# Shaping a minibinder for PilT

The target is the twitching motility protein PilT from Magnetobacterium, or possibly one domain of it. The binding site brings together two helices, neighboring strands and loops, and the C-terminal tail, mixing charged and hydrophobic side chains.

Target sequence: MNKYLLDTNILGYIEMRDAPNHKNIEKRLAGLNDEDEIYVSILAIYEMYYGASRCTPENRSKMLSMIESIKKRFIILPLQEEGAEVYGRLKTIYEEKIGISKKEITKHNIDFILAASAITAKAILVSNDALFENIQRIYPKLKLENWVKVIGSFAK

Starting binder, a helical design of 88 residues: MEEKLKKLLKELMKLFEKNLSKLESMMDKGASAKEVRKFISKARKEFIKFVKEKSGGNEEIFDGLADEAAKYAFMLKMIMLPYIRENQ

In silico complex, binder last:
Amino acid sequence: MNKYLLDTNILGYIEMRDAPNHKNIEKRLAGLNDEDEIYVSILAIYEMYYGASRCTPENRSKMLSMIESIKKRFIILPLQEEGAEVYGRLKTIYEEKIGISKKEITKHNIDFILAASAITAKAILVSNDALFENIQRIYPKLKLENWVKVIGSFAK
Amino acid sequence: MEEKLKKLLKELMKLFEKNLSKLESMMDKGASAKEVRKFISKARKEFIKFVKEKSGGNEEIFDGLADEAAKYAFMLKMIMLPYIRENQ
């Protein structure tokens, strides 16, 4: 049994049938073992409610319905205290190995929290963001999959 | 070739409709989360078997059937997920 933690962008591809990478995500989800668990971070929920608050009343209603659908389908993963130590360690190692400035790395705080959450939960982070490939390179305990790229097909 | 694929896609759609009806019946009768998971697993394998057997080694037919079968398996899974969460 595997645990998967979905990045916010992956959720968009799932919910928007016409989204550019929907078909690849569709195929991967269809092919998962039925005992596998699919998580959505509480961080993604926060971001979606912010998006909804910025919408016209018409679009807000549609966005809120989508958020409720996501909450019903997927397990919402809260932030765990244990992830805080991992978060600090990830950022420090990243600064040392990559040489990024403090100002620049701060722009990615949410992403580092997400990575730490995946590591702590022993979940596979699902994202197409290159930042996570860099994190995995310097911290191999991060398990990462990119469902936007070509993956093993549904029936193969 | 195009006519053969269209015929097979109709057969695959009927297989989906049969599985969807059965899933809906199971849920209406209060089937357990375990029973529904097992059914979805069986349906997924049935779609895979259909694609492999009906394509007959033809890559274009395989690709067409596989795309549609993945869509159907995805749809059944998306219906299952909220049900099993509510009926653990």

All structures and effects described here come from computation, with each interface judged by a score and nothing measured in an experiment. Each mutant is made from, and compared with, the best binder so far, called the incumbent.

## Ser41→Gly

Binder Ser41, in helix 2, rests against target Asp34 and hydrogen-bonds to it. What happens when its side chain is removed?

The substitution is predicted to improve binding and is carried forward. Gly41 only grazes Asp34, while binder Arg44 gains a hydrogen bond to the backbone of target Leu32. The extra room may let this target loop settle better against the helix.

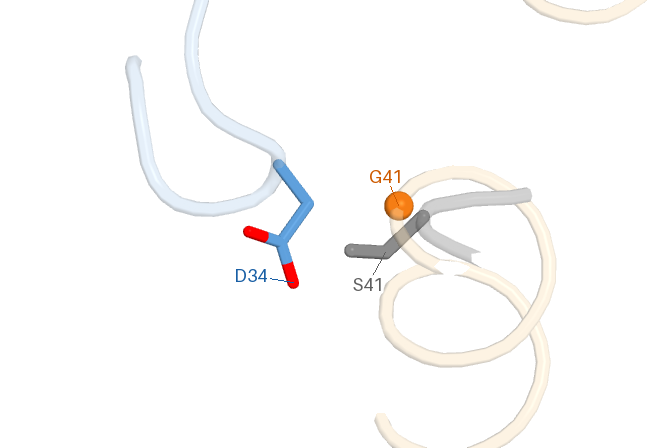
Ser41→Gly beside target Asp34, with the old side chain in gray, the new residue in orange and target residues in blue. Dashes in these pictures mark polar contacts in a single prediction; the text goes by what most predictions agree on, which may be fewer bonds.

## Lys52→Ala

Binder Lys52, further along helix 2, makes only glancing contact with target Ala155. How does alanine fare here?

The mutant is far inferior by the score and is dropped. It cannot be placed on the target with confidence, a result that the lysine's faint contact does not explain.

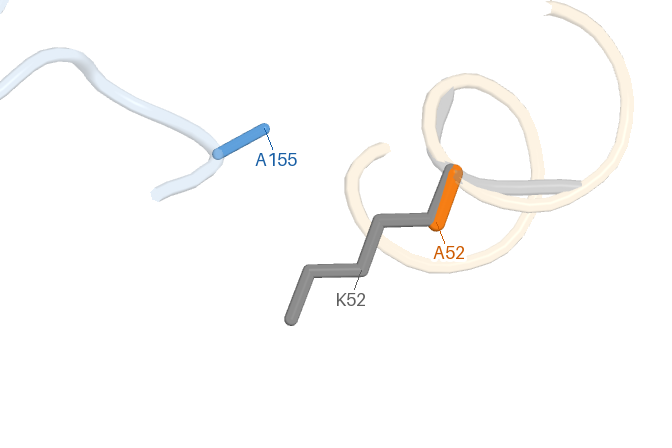
Lys52→Ala near target Ala155, with the mutant overlaid on the incumbent's pose.

## Ala66→Asn

Binder Ala66, in helix 3, just brushes Phe154 and Ala155 of the target's tail. What does a small amide do here?

The modelled interaction gets stronger, and this mutant becomes the incumbent. Asn66 hydrogen-bonds to the backbone of Ala155, which a methyl group cannot do. That bond probably outweighs the packing lost between binder Lys77 and target Leu29.

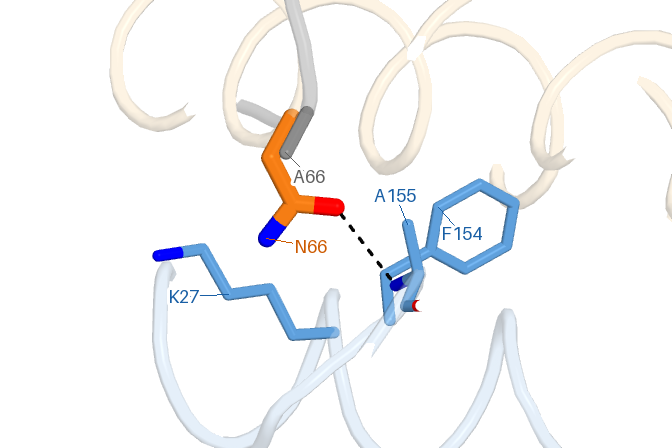
Ala66→Asn with target Lys27, Phe154 and Ala155.

## Arg44→Lys

Binder Arg44, in helix 2, lies against target Gly31 and Phe154 and forms a salt bridge with target Asp34. What follows from exchanging one positive residue for another?

The exchange is computed to be unfavorable, so arginine stays. Lys44 still touches Phe154 and bonds to the backbone of target Leu32, but the salt bridge and Gly31 contact disappear. Binder Lys77 also loses its hydrogen bonds to the target backbone at Leu29 and Leu32. Arginine's broad guanidinium group may support this polar network better.

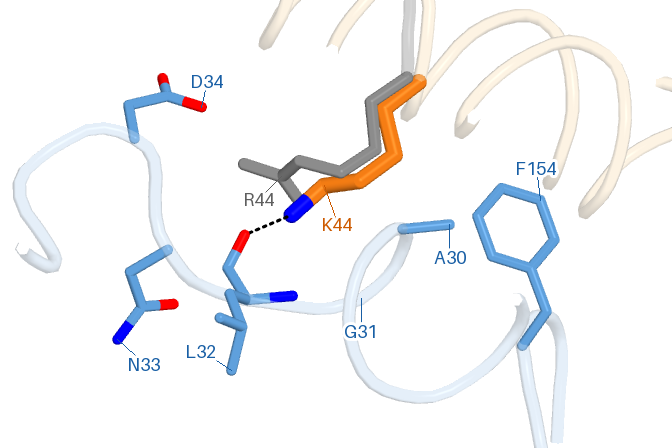
Arg44→Lys with target Ala30 through Asp34 and Phe154.

## Asp63→Asn

Binder Asp63, in helix 3, has no lasting contact with the target. Does removing its charge matter?

The score is about the same, and the incumbent stands. Asn63 finds no steady partner either, which likely explains the indifference.

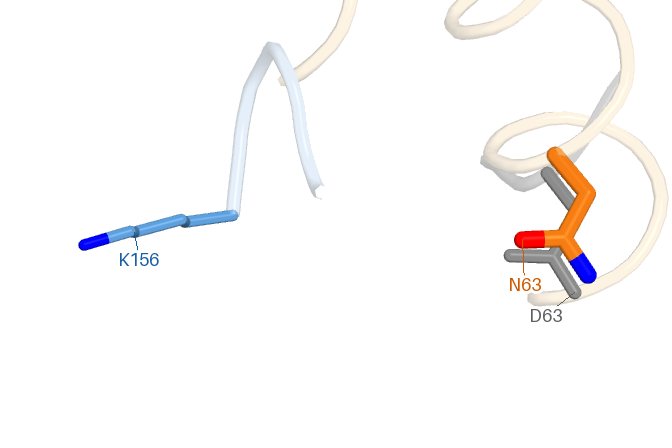
Asp63→Asn with target Lys156.

## Phe74→Trp

Binder Phe74, in helix 3, nestles among target Ile14, His22, Glu26 and Leu29. How does a larger ring compare?

Predicted binding is essentially unchanged, so phenylalanine remains. Trp74 keeps Glu26 and Leu29 but trades the others for target Ile38 and Phe74. Binder Lys77 gains a bond to the backbone of target Ala30, while binder Pro82 comes away from target Lys72 and Arg73, and binder Arg85 from target Ile75. Gains and losses appear to cancel.

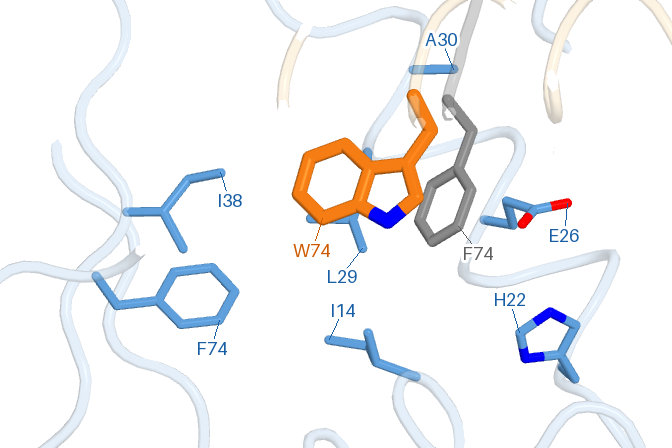
Phe74→Trp among target Ile14, His22, Glu26, Leu29, Ile38 and Phe74.

## Asn66→Trp

Binder Asn66 hydrogen-bonds to the backbone of target Ala155. What if a large aromatic residue takes its place?

This substitution is predicted to impair binding severely and is discarded. No reliable bound arrangement emerges. Tryptophan is plausibly too bulky to reproduce the amide's bond to the tail.

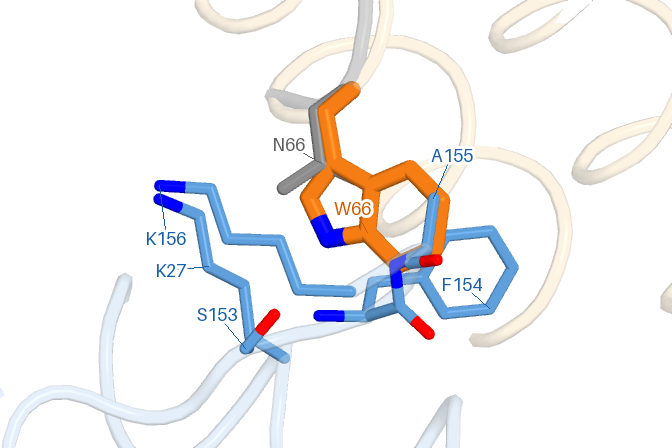
Asn66→Trp overlaid on the incumbent's pose, with target Lys27 and Ser153 through Lys156.

## Asn66→Leu

Leucine is close to asparagine in size, but nonpolar. How does it fare where binder Asn66 bonds to the backbone of target Ala155?

The modelled interaction gets much weaker, and Asn66 is retained. Leu66 leans on target Phe154 and Ala155 without the hydrogen bond. Binder Val51 and Phe62 lose touch with Ala155, as does binder Phe74 with target Ile14. The amide may hold the tail where neighboring side chains can reach it.

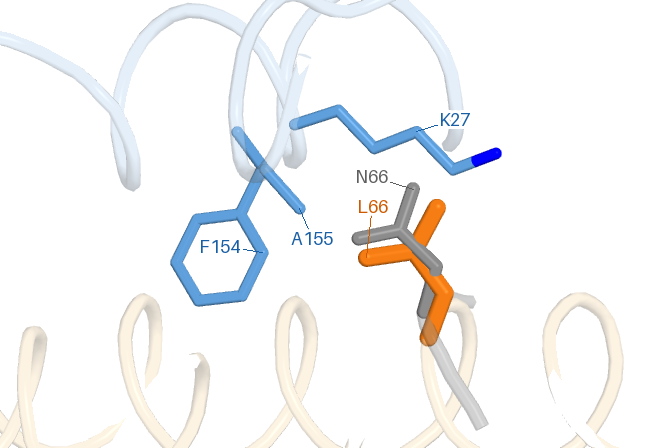
Asn66→Leu with target Lys27, Phe154 and Ala155.

## Val51→Trp

Binder Val51, in helix 2, sits against target Ala155. What does more hydrophobic bulk bring?

The change is computed to be strongly unfavorable, so valine stays. Trp51 meets target Ser153 instead, and the binder shifts. Binder Arg44 and Phe47 part from target Phe154, and binder Phe62 from Ala155. The large ring probably crowds the tail out of its seat.

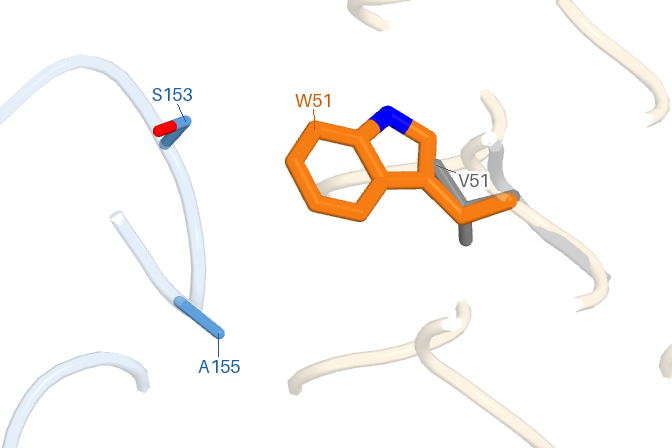
Val51→Trp with target Ser153 and Ala155.

## Lys71→Arg

Binder Lys71, in helix 3, lies along target Glu26. Does arginine behave differently?

The two are roughly level by the score, and lysine is kept. Arg71 maintains the Glu26 contact, and binder Lys77 again packs against target Leu29. However, the arginine lies near the positive target Arg17, which may offset any gain.

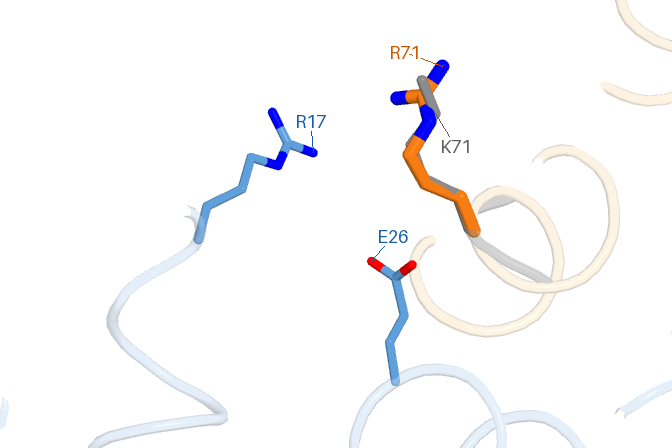
Lys71→Arg with target Arg17 and Glu26.

## Leu81→Phe

Binder Leu81, late in helix 3, contacts target Arg73 and Phe74. What is the effect of an aromatic ring here?

The mutant is superior by the score and becomes the incumbent. Phe81 keeps those neighbors and also reaches target Leu29 and Ile38, apparently covering the hydrophobic patch more fully. Binder Lys77 now rests against target Leu29 and Ala30 and bonds to the Ala30 backbone.

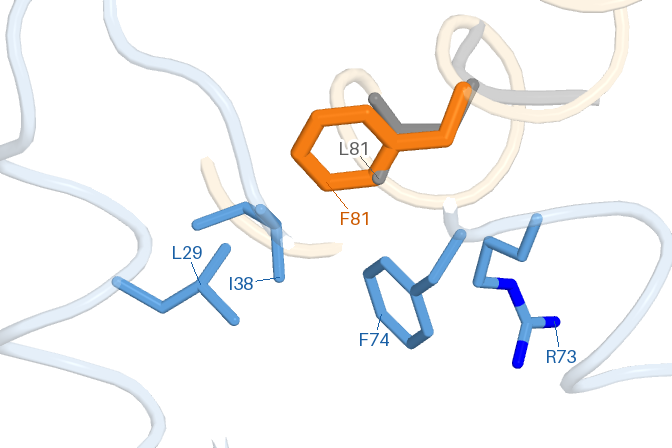
Leu81→Phe with target Leu29, Ile38, Arg73 and Phe74.

## Arg37→Glu

Binder Arg37, in helix 2, hydrogen-bonds to the backbone of target Asp34. What happens when its charge is reversed?

The reversal is predicted to weaken binding greatly, and arginine remains. The mutant has no dependable placement on the target. Glutamate's side chain cannot donate the hydrogen bond, and the target's acidic run from Asp34 to Glu37 probably repels it.

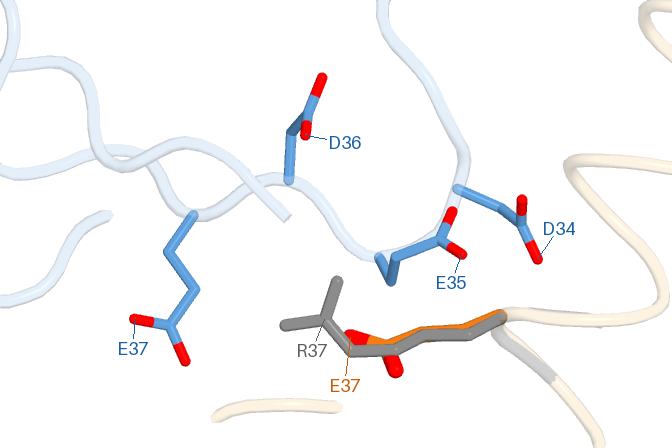
Arg37→Glu overlaid on the incumbent's pose, with target Asp34, Glu35, Asp36 and Glu37.

## Ala73→Val

Binder Ala73, in helix 3, touches target Phe154. How does a somewhat larger, branched side chain do?

Valine is computed to be favorable and is carried forward. It contacts target Ala30 as well as Phe154, likely filling a small gap between helix and tail. Phe154 also gains packing from binder Asn66 while losing that of binder Arg44.

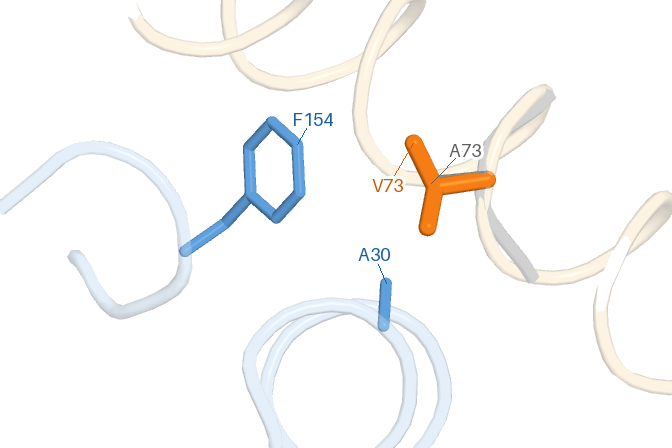
Ala73→Val with target Ala30 and Phe154.

## Asn58→Asp

Binder Asn58 lies in a loop, without a steady target partner. What does a negative charge do there?

The modelled interaction stays much as it was, and the substitution is not adopted. Asp58 is presumably too far from the target to matter.

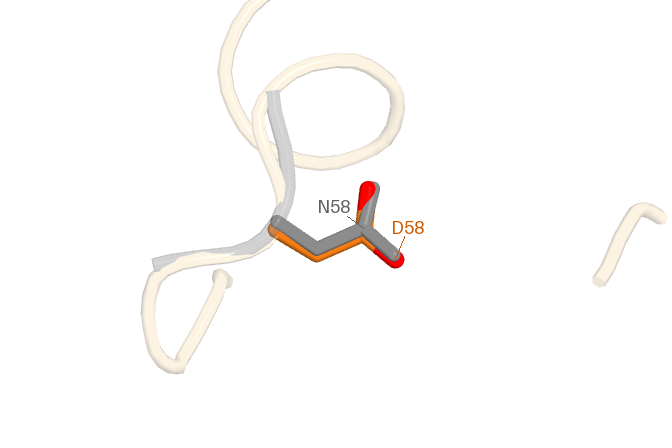
Asn58→Asp, with no target residue close enough to draw.

## Glu3→Lys

Binder Glu3, early in helix 1, makes no persistent target contact. How does a switch from negative to positive play out?

It is computed to be about neutral, leaving the incumbent in place. Lys3 also stays clear of the target, suggesting that charge counts for little at this distance.

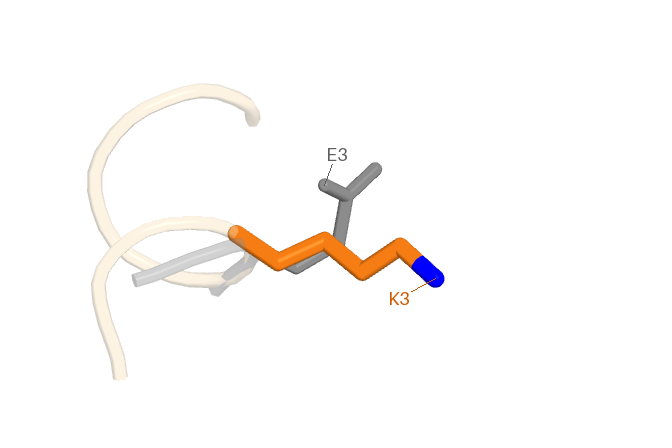
Glu3→Lys, with no target residue in drawing range.

## Lys22→Glu

Binder Lys22, also in helix 1, has no regular contact with the target. What comes of making it acidic?

Predicted binding hardly changes, and lysine stays. Glu22 engages nothing on the target, so its charge probably goes unfelt at the interface.

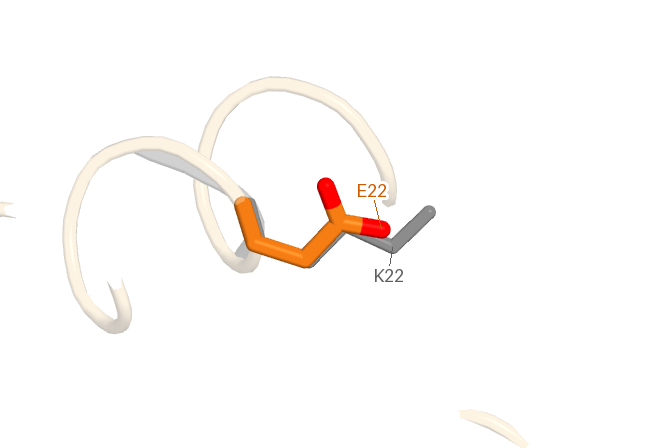
Lys22→Glu, with no target residue near enough to show.

## Asn66→Lys

In the incumbent, binder Asn66 bonds to the backbone of target Ser153 and Ala155 and touches target Phe154. How does a long, positive side chain compare?

The mutant is inferior by the score, so asparagine is kept. Lys66 lies against Phe154 and Ala155 without the backbone bonds, and binder Val51 loses contact with Ala155. As with leucine, packing seems unable to replace a short amide's hydrogen bonding.

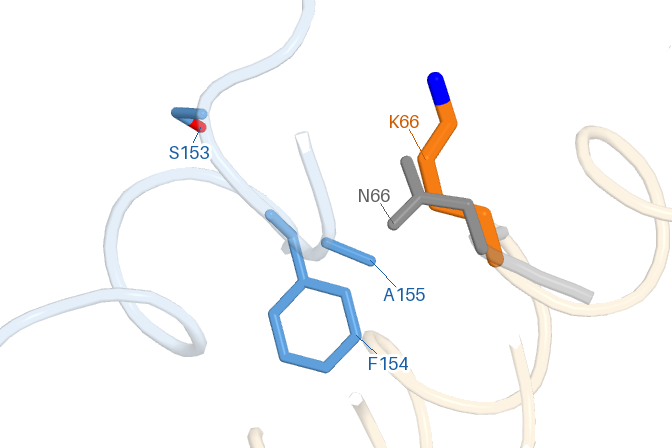
Asn66→Lys with target Ser153, Phe154 and Ala155.

## Ser41→Gly + Ala66→Asn + Ala73→Val + Leu81→Phe

The best design overall combines these substitutions. It is far superior to the starting binder by the score, and its interface is predicted with confidence.

Final sequence: MEEKLKKLLKELMKLFEKNLSKLESMMDKGASAKEVRKFIGKARKEFIKFVKEKSGGNEEIFDGLNDEAAKYVFMLKMIMFPYIRENQ

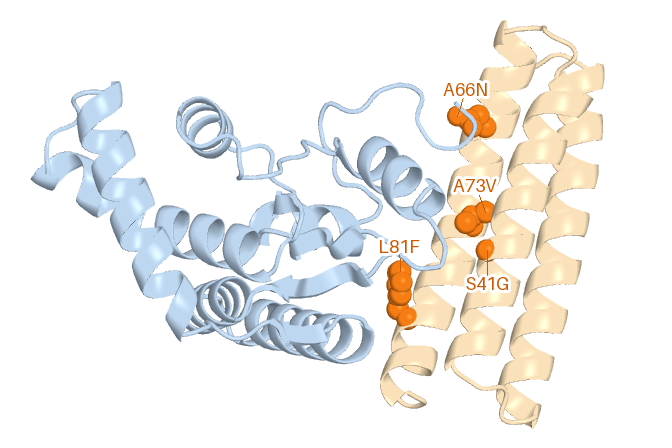
The whole final complex, with the target in pale blue, the binder in pale orange and side chains that differ from the start as orange spheres.

## What this target wants from a binder

At the target's tail, the predictions favor a snug nonpolar cradle for Phe154 and Ala155, built from binder Phe47, Ile48, Val51, Phe62, Ala69, Ala70 and Val73. Valine is preferred to alanine at binder position 73. Asparagine, which bonds to the tail's backbone, is the best residue tried at 66.

Around target Leu29, they favor aromatic rings at binder positions 74 and 81, with Met78, Pro82 and Arg85 extending the contact toward target Arg73. Polar anchors complete the modelled interface. Binder Arg37, Arg44 and Lys77 donate hydrogen bonds to the target backbone between Leu29 and Asp34, with glycine favored over serine at nearby binder position 41. Binder Asp67 pairs with target Lys23 and Lys27.

The predictions disfavor a binder with glutamate at 37, lysine at 44, tryptophan at 51, or tryptophan, leucine or lysine at 66. They also favor keeping Lys52, for reasons its contacts leave unclear. The charge changes at binder positions 3, 22, 58 and 63, which lack steady target contacts, make little predicted difference.